# Varying a nanobody against a Pseudomonas ANTAR domain-containing protein

Target, an ANTAR domain-containing protein from Pseudomonas: MSEDSEKVLRMALKGVLGAARDLHLDLDELTEAAIRLMVREKRYDSNDVTEAAVAIEMAVDTLPPW

Starting nanobody: QVQLVESGGGLVQVGGSLRLSCVVSGSISSRHLIGWYRQAPGKRREMVADITHRGITLYAGSVKGRFTISRDNAKKTSYLQMNNVKPEDTGVYYCRLAHSDLYWGQGTQVTVSS

The predicted pose of the binder on its target:
């Protein structure tokens, strides 16, 4: 996956999380639920799930403050 | 600043048990992903276990059912309980914390002897 593709996917992830916050969703509950879904999917490699969970946590932590 | 210190490593016999600890110091939110990685000589560092602040756990297939990760947010400590250890569990075990950045400990050696 190219550097430009990773940048765009990271931008999209932050966009969705930011919008969820603007819609008054609890981001802590949302991100924990997302991780739980990925863990339940047995076809996913555990290393990939871990990296995705890290990406989600870092995306939340780098959202603009409100 | 954030620092991670692992402890509890050492020599353990095949089939035995060992408990690793990772103490987080510094000012950081309890909302972080903390986990354990390991590296055997000549191999890449690999994921062993991870845990979210609400307690969702992830495990590498090679350790599932034998290792248990837990955390005590009040003590800012993560634990890795290693049961029924095998020779392939030998390596340096690193604590890793993910928040706005990635933080790594210096590692603790685990050696499984027969």
């Amino acid at each position: 996956m190219s550097e430009d593709s990773e940048k765009v996917l990271r931008m999209a992830l932050k966009g969705v999380l930011g919008a969820a916050r603007d819609l008054h969703l609890d981001l802590d509950e949302l991100t924990e639920a997302a991780i739980r879904l990925m863990v339940r999917e047995k076809r996913y490699d555990s290393n990939d799930v871990t990296e995705a969970a890290v990406a989600i946590e870092m995306a939340v932590d780098t959202l603009p403050p409100w | 600043q954030v620092q991670l210190v692992e402890s509890g490593g050492g020599l353990v016999q095949v089939g035995g048990s060992l408990r690793l600890s990772c103490v987080v110091s510094g000012s950081i939110s309890s909302r972080h992903l903390i986990g354990w990685y390991r590296q055997a000589p000549g191999k890449r560092r690999e994921m062993v276990a991870d845990i979210t602040h609400r307690g969702i756990t992830l495990y590498a297939g090679s350790v599932k059912g034998r290792f248990t990760i837990s955390r005590d947010n009040a003590k800012k400590t993560s634990y890795l309980q290693m049961n029924n250890v095998k020779p392939e569990d030998t390596g340096v075990y690193y604590c890793r914390l993910a928040h706005s950045d990635l933080y790594w400990g210096q590692g603790t050696q685990v050696t499984v002897s027969s």

The site lay on target helices, combining the acidic residues Asp28, Glu32 and Asp61 with nonpolar surface from Ile35, Val39, Val49, Ala53 and Val54. The nanobody met it with all three complementarity-determining regions (CDRs) and part of its framework. Residues are numbered sequentially along each chain, not by an antibody convention.

All structures and binding effects here were computed, and none was tested experimentally. Each variant was built on, and compared with, the best design so far, called the incumbent.

## 1. H99P

Binder His99, in CDR3, lay against target Asp61 and hydrogen-bonded to it. With proline there, the variant ranked about level with the starting design, which remained the incumbent. Pro99 rested on target Val54, Glu57 and Met58, so new packing may have offset the lost hydrogen bond.

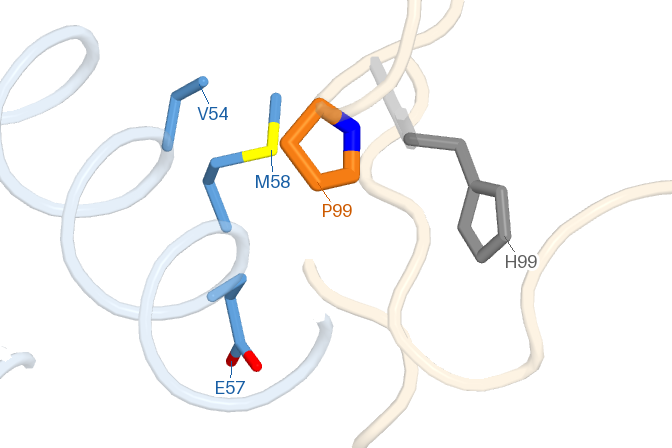
H99P near target Val54, Glu57 and Met58, with the old binder overlaid on the new pose, the old side chain gray, the new one orange and target residues blue. Each close-up shows one of several predicted models, with close polar atoms joined by dashes; only those that persist from model to model count as bonds in the text.

## 2. R31A and S100G

In CDR1, binder Arg31 formed salt bridges with target Asp28 and Asp61, while Ser100 in CDR3 bonded to Asp61 through its backbone. The changes made little predicted difference and were not kept. Ala31 only grazed the target, but Gly100 preserved the backbone bond, which needs no side chain. The arginine's salt bridges apparently contributed little in this design.

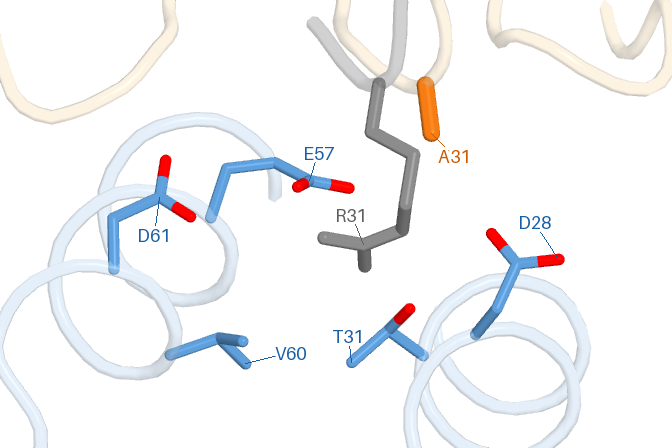
R31A beside target Asp28, Glu57 and Asp61.

## 3. R54Y and L58Y

Both changes fell in CDR2, where Arg54 paired with target Asp28 and leaned on Glu32, and Leu58 contacted target Val39 and Val49. The variant scored below the incumbent and was dropped. Its placement was too uncertain to yield contacts. One or both aromatic rings may have been too bulky.

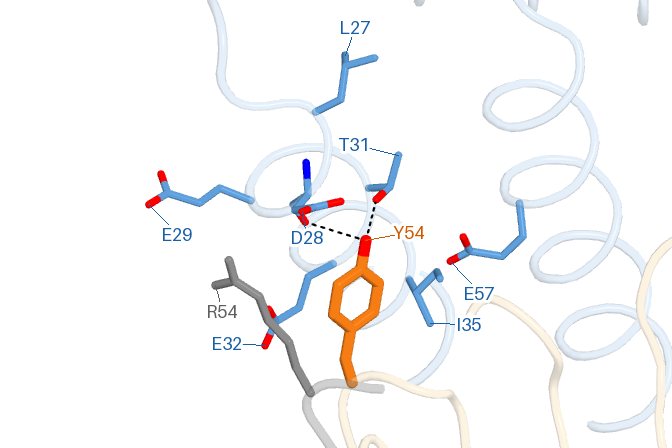
R54Y among target residues including Asp28, Glu32 and Ile35.

## 4. D50H and T57W

Binder Asp50 and Thr57, also in CDR2, made only glancing contact with target Thr50 and Val39, respectively. Replacing them was expected to hurt, and the incumbent stood. No reliable pose emerged, so crowding by the larger side chains was only a conjecture.

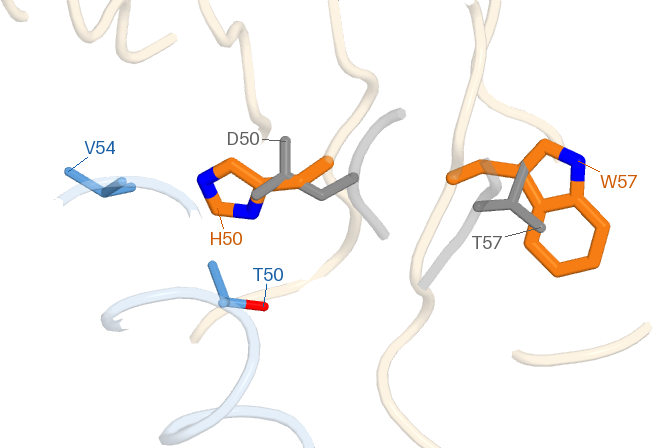
D50H and T57W, with target Thr50 and Val54.

## 5. R54K and H99N

Binder Arg54 had a salt bridge to target Asp28, and binder His99 a hydrogen bond to target Asp61. The variant scored much like the incumbent and did not replace it. Lys54 retained the salt bridge, as its positive charge would suggest. Asn99 merely brushed target Met58, another sign that the histidine's bond was dispensable.

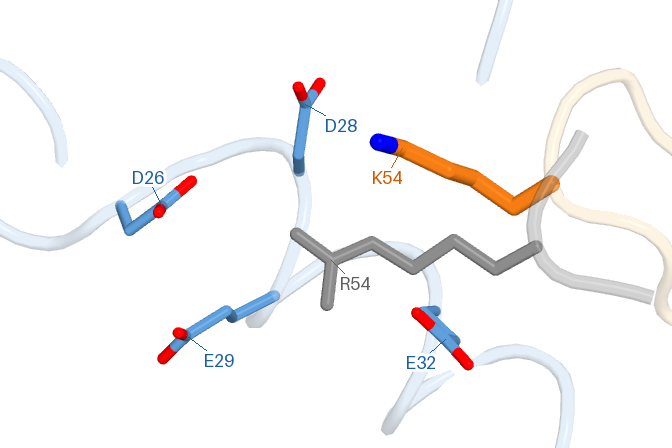
R54K near target Asp26, Asp28, Glu29 and Glu32.

## 6. T52K and R54N

Thr52 in CDR2 hydrogen-bonded to target Glu32 and nestled against Ile35, while nearby binder Arg54 lay across target Asp28 and Glu32. This variant ranked far worse and was discarded. It could not be placed with confidence. Although the nearby acids might seem to invite lysine, its long side chain may not have fitted the threonine's space; this pair alone could not separate the changes.

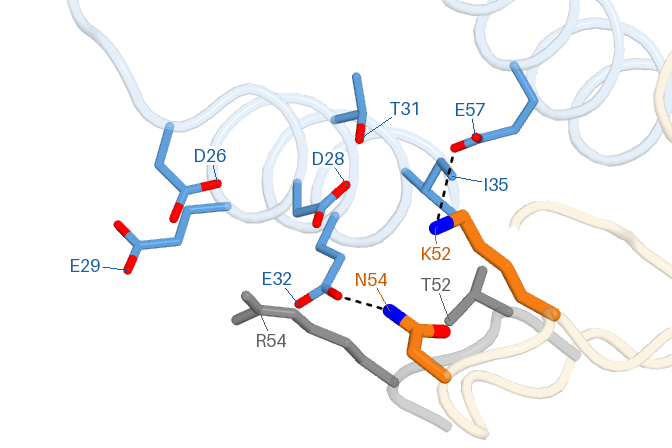
T52K and R54N, with target Asp28, Glu32 and Ile35.

## 7. R31W and R54H

These changes replaced the binder arginines that formed salt bridges with target Asp28, Arg31 also reaching target Asp61. Predicted binding was about the same, and the incumbent stayed. Trp31 found no lasting contact, whereas His54 hydrogen-bonded to target Asp28 and still lay against Glu32. A hydrogen bond could perhaps stand in for a salt bridge at binder position 54.

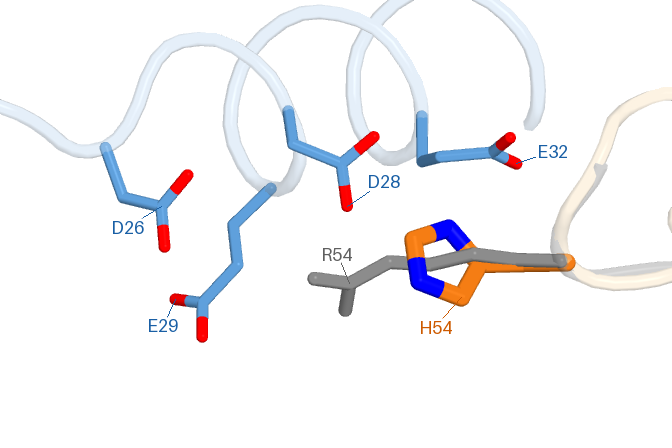
R54H beside target Asp28 and Glu32.

## 8. R54N

Here binder Arg54, with its contacts to target Asp28 and Glu32, was changed alone. The ranking hardly moved, and the change was not adopted. Asn54 hydrogen-bonded to target Glu32, again suggesting that a neutral polar group could serve. This tolerance implicated T52K, alone or in combination, in the large loss of variant 6.

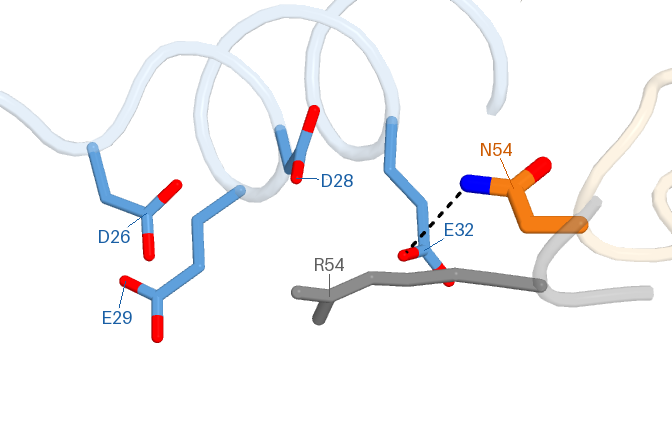
R54N near target Asp28, Glu29 and Glu32.

## 9. A98P

Ala98 in CDR3 sat against target Val54. Proline scored on a par with alanine and was not carried forward. Pro98 contacted target Thr50 instead, and binder Asp50 gained a hydrogen bond to that threonine, while salt bridges to target Asp28 and Asp61 were lost. The gains and losses may have cancelled.

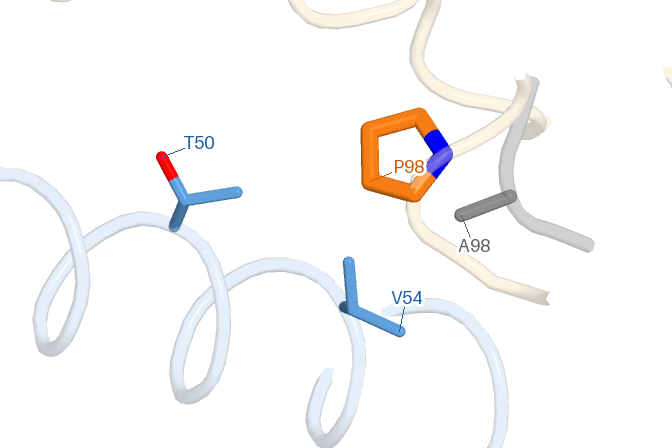
A98P with target Thr50 and Val54, the old binder overlaid on the new pose.

## 10. T52N

Binder Thr52 combined a hydrogen bond to target Glu32 with packing against Ile35. The asparagine variant was predicted to bind more weakly and was rejected. Its pose was uncertain. Both asparagine and lysine can donate hydrogen bonds, so threonine's compact, branched shape probably mattered at this position.

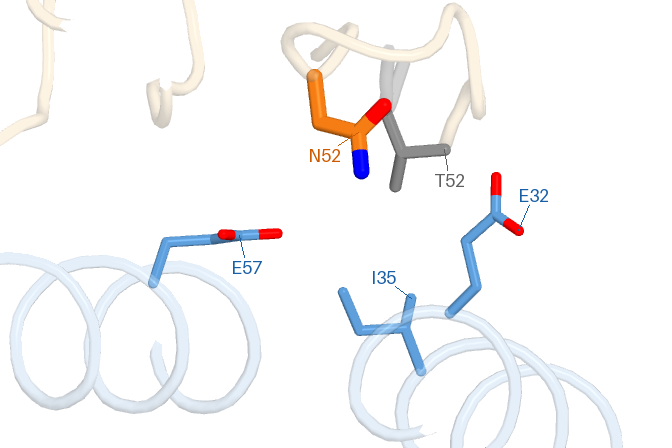
T52N with target Glu32, Ile35 and Glu57.

## 11. L58I and S100R

Binder Leu58 touched target Val39 and Val49, and the backbone of binder Ser100 bonded to target Asp61. The variant scored far above the starting design and became the incumbent.

Ile58 now lay against target Ser46, Val49 and Thr50, while Arg100 rested on target Asp61 and bonded to its backbone. Elsewhere, binder Ser29 bonded to target Asp61, and binder Leu33 and His53 engaged target Glu57, although some earlier polar contacts disappeared. Isoleucine's different branching and arginine's reach may have seated the nanobody better, but neither change was tested alone.

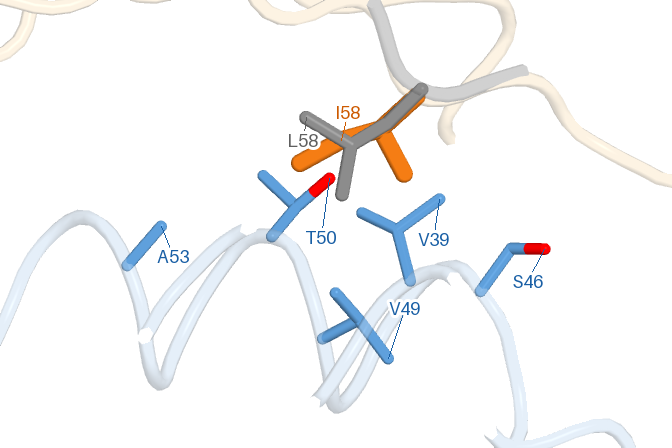
L58I among target Val39, Ser46, Val49 and Thr50.

## 12. I56V

Ile56 in CDR2 was in contact with target Glu32, Ile35 and Arg36. With valine the modelled interface improved, and this variant took over as incumbent. Val56 touched the same residues, while binder Ile58 lost contact with target Ser46. The contacts did not explain the gain, though a shorter side chain may have fitted the helix more easily.

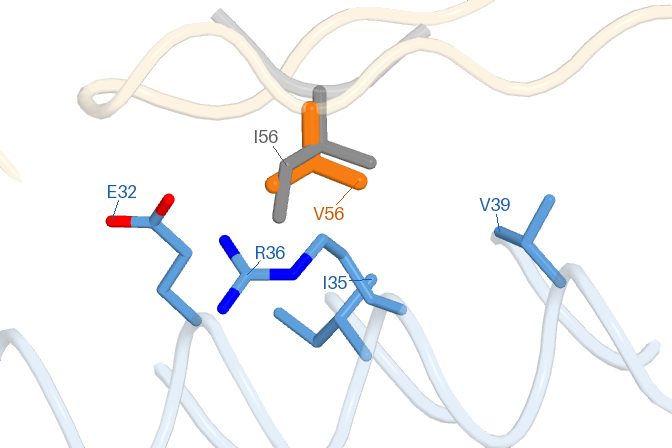
I56V beside target Glu32, Ile35, Arg36 and Val39.

## 13. S29Y and R96D

In the incumbent, Ser29 of CDR1 hydrogen-bonded to target Asp61, and Arg96 of CDR3 formed a salt bridge with target Glu51. Far weaker binding was predicted for the variant, which was dropped. The model gave no dependable pose. Placing aspartate opposite a glutamate plausibly turned attraction into repulsion, but the bulky tyrosine could also have contributed.

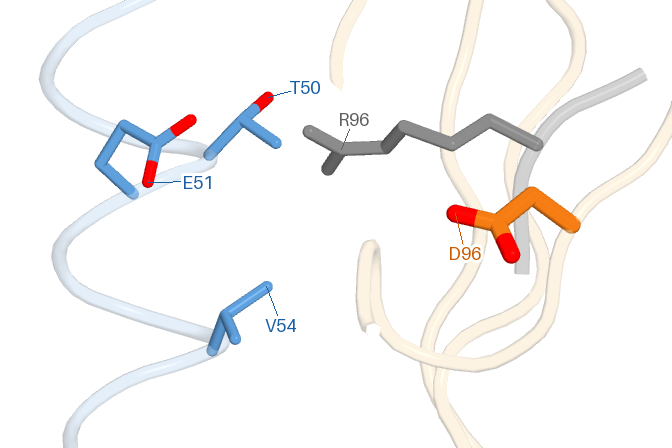
R96D near target Thr50, Glu51 and Val54.

## 14. T57W and H99I

Binder Thr57 scarcely reached target Val39, and binder His99 hydrogen-bonded to target Asp61 in the incumbent's model. The pair ranked worse and was not retained. Trp57 added no substantial contact, Ile99 only skimmed target Met58, and binder Asp50 lost its packing against target Thr50. Earlier replacements of His99 had been tolerated, whereas T57W had also appeared in the unfavorable variant 4. That cast suspicion on tryptophan without clearing isoleucine.

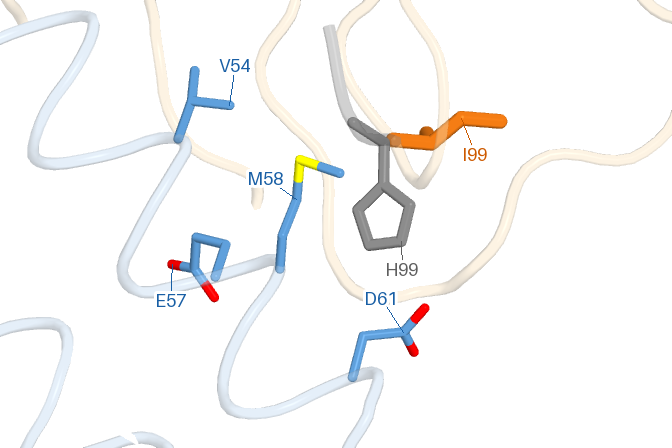
H99I with target Val54, Glu57, Met58 and Asp61.

## 15. S29H and R31K

Binder Ser29 bonded to target Asp61. Binder Arg31 by now formed salt bridges with target Asp28 and Glu57 and lay along Glu57, Val60 and Asp61. The modelled interface deteriorated, leaving the incumbent in place. His29 held no stable contact, and Lys31 touched target Asp28 without a salt bridge. Charge alone may not have replaced arginine's broad guanidinium group, though the lost serine bond could also have mattered.

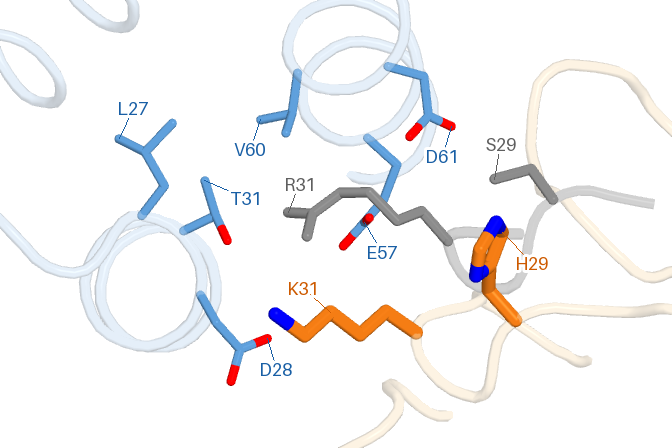
R31K and S29H, with target Asp28, Glu57, Val60 and Asp61.

## 16. R31T

This change isolated binder Arg31, which spanned target Asp28 and Glu57. The variant scored below the incumbent and was set aside. Thr31 made no persistent contact, probably because it was too short, and binder Tyr37 lost a hydrogen bond to target Glu51. Arg31 had been replaceable in variants 2 and 7, so its value seemed to depend on the fuller contacts it had since acquired.

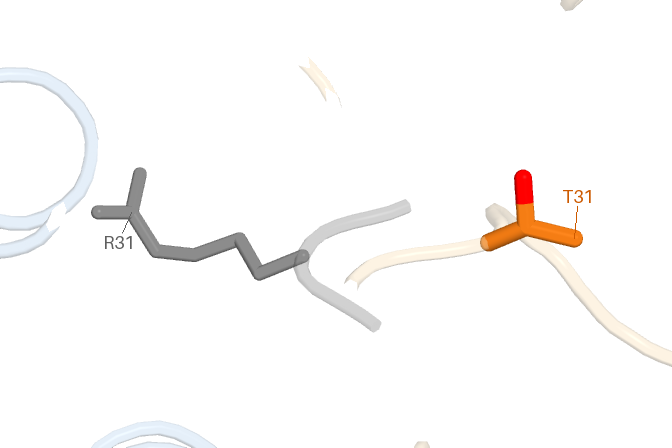
R31T, with the old binder overlaid on the new pose and no target residue near enough to draw.

## 17. R54V

Binder Arg54 lay over target Asp28 and Glu32, its salt bridge now directed to Glu32. Valine was expected to hurt binding, so arginine stayed. Val54 preserved the packing but offered the acids no polar partner. Lysine, histidine and asparagine had each supplied one in the starting background, which may explain their tolerance.

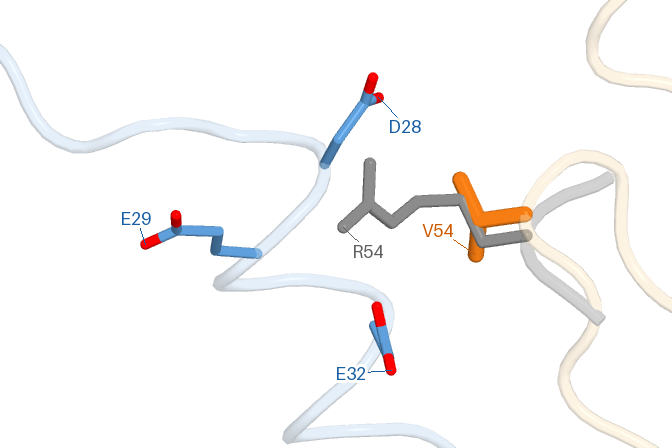
R54V beside target Asp28, Glu29 and Glu32.

## 18. V56T and H99G

Binder Val56 rested against target Glu32, Ile35 and Arg36, and binder His99 bonded to target Asp61. The variant was predicted to bind more tightly and became the incumbent. Thr56 kept contact with target Ile35 and added a hydrogen bond to Glu32, to which binder Thr52 also bonded again. Gly99 had only marginal contact with target Val54 and Met58. Threonine, shaped like valine but bearing a hydroxyl, plausibly suited this mixed surface, although glycine might also have relaxed CDR3.

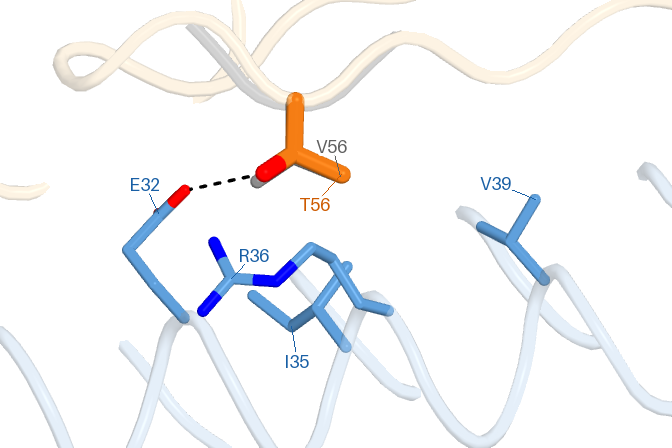
V56T with target Glu32, Ile35, Arg36 and Val39.

## The resulting design

Variant 18 was the best overall, with a confidently predicted interface and a ranking far above the start. Relative to the starting nanobody, it carried I56T, L58I, H99G and S100R.

Final nanobody: QVQLVESGGGLVQVGGSLRLSCVVSGSISSRHLIGWYRQAPGKRREMVADITHRGTTIYAGSVKGRFTISRDNAKKTSYLQMNNVKPEDTGVYYCRLAGRDLYWGQGTQVTVSS

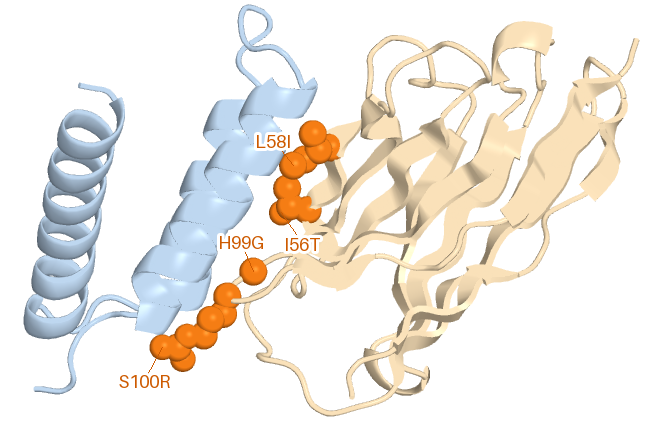
The whole final complex, with the target pale blue, the binder pale orange and side chains that differ from the start as orange spheres.

## What the target wants from a binder

The predictions favored positive charges and hydrogen-bond donors opposite the target's acids. Binder Arg31 bridged target Asp28 and Glu57, binder Arg96 and Tyr37 met target Glu51, and binder Ser29 met target Asp61. Binder position 54 appeared to need a polar side chain able to bond with target Asp28 or Glu32.

In CDR2, the models preferred compact, branched residues: threonines at 52 and 56 against target Glu32 and Ile35, and isoleucine at 58 against target Val49 and Thr50. Binder Leu33, Met47 and Ala98 supplied further packing around target Thr50, Ala53 and Val54. The binder's Ile58 and Arg100 were supported only as a pair, as were Thr56 and Gly99, and neither Arg100 nor Gly99 was a principal contact in the final model.

The predictions argued against lysine or asparagine at binder position 52, valine at 54, and shortening Arg31 once it was fully engaged. Less certainly, because the changes came in pairs, they disfavored an acid at 96 and bulky rings at 29, 50, 57 and 58.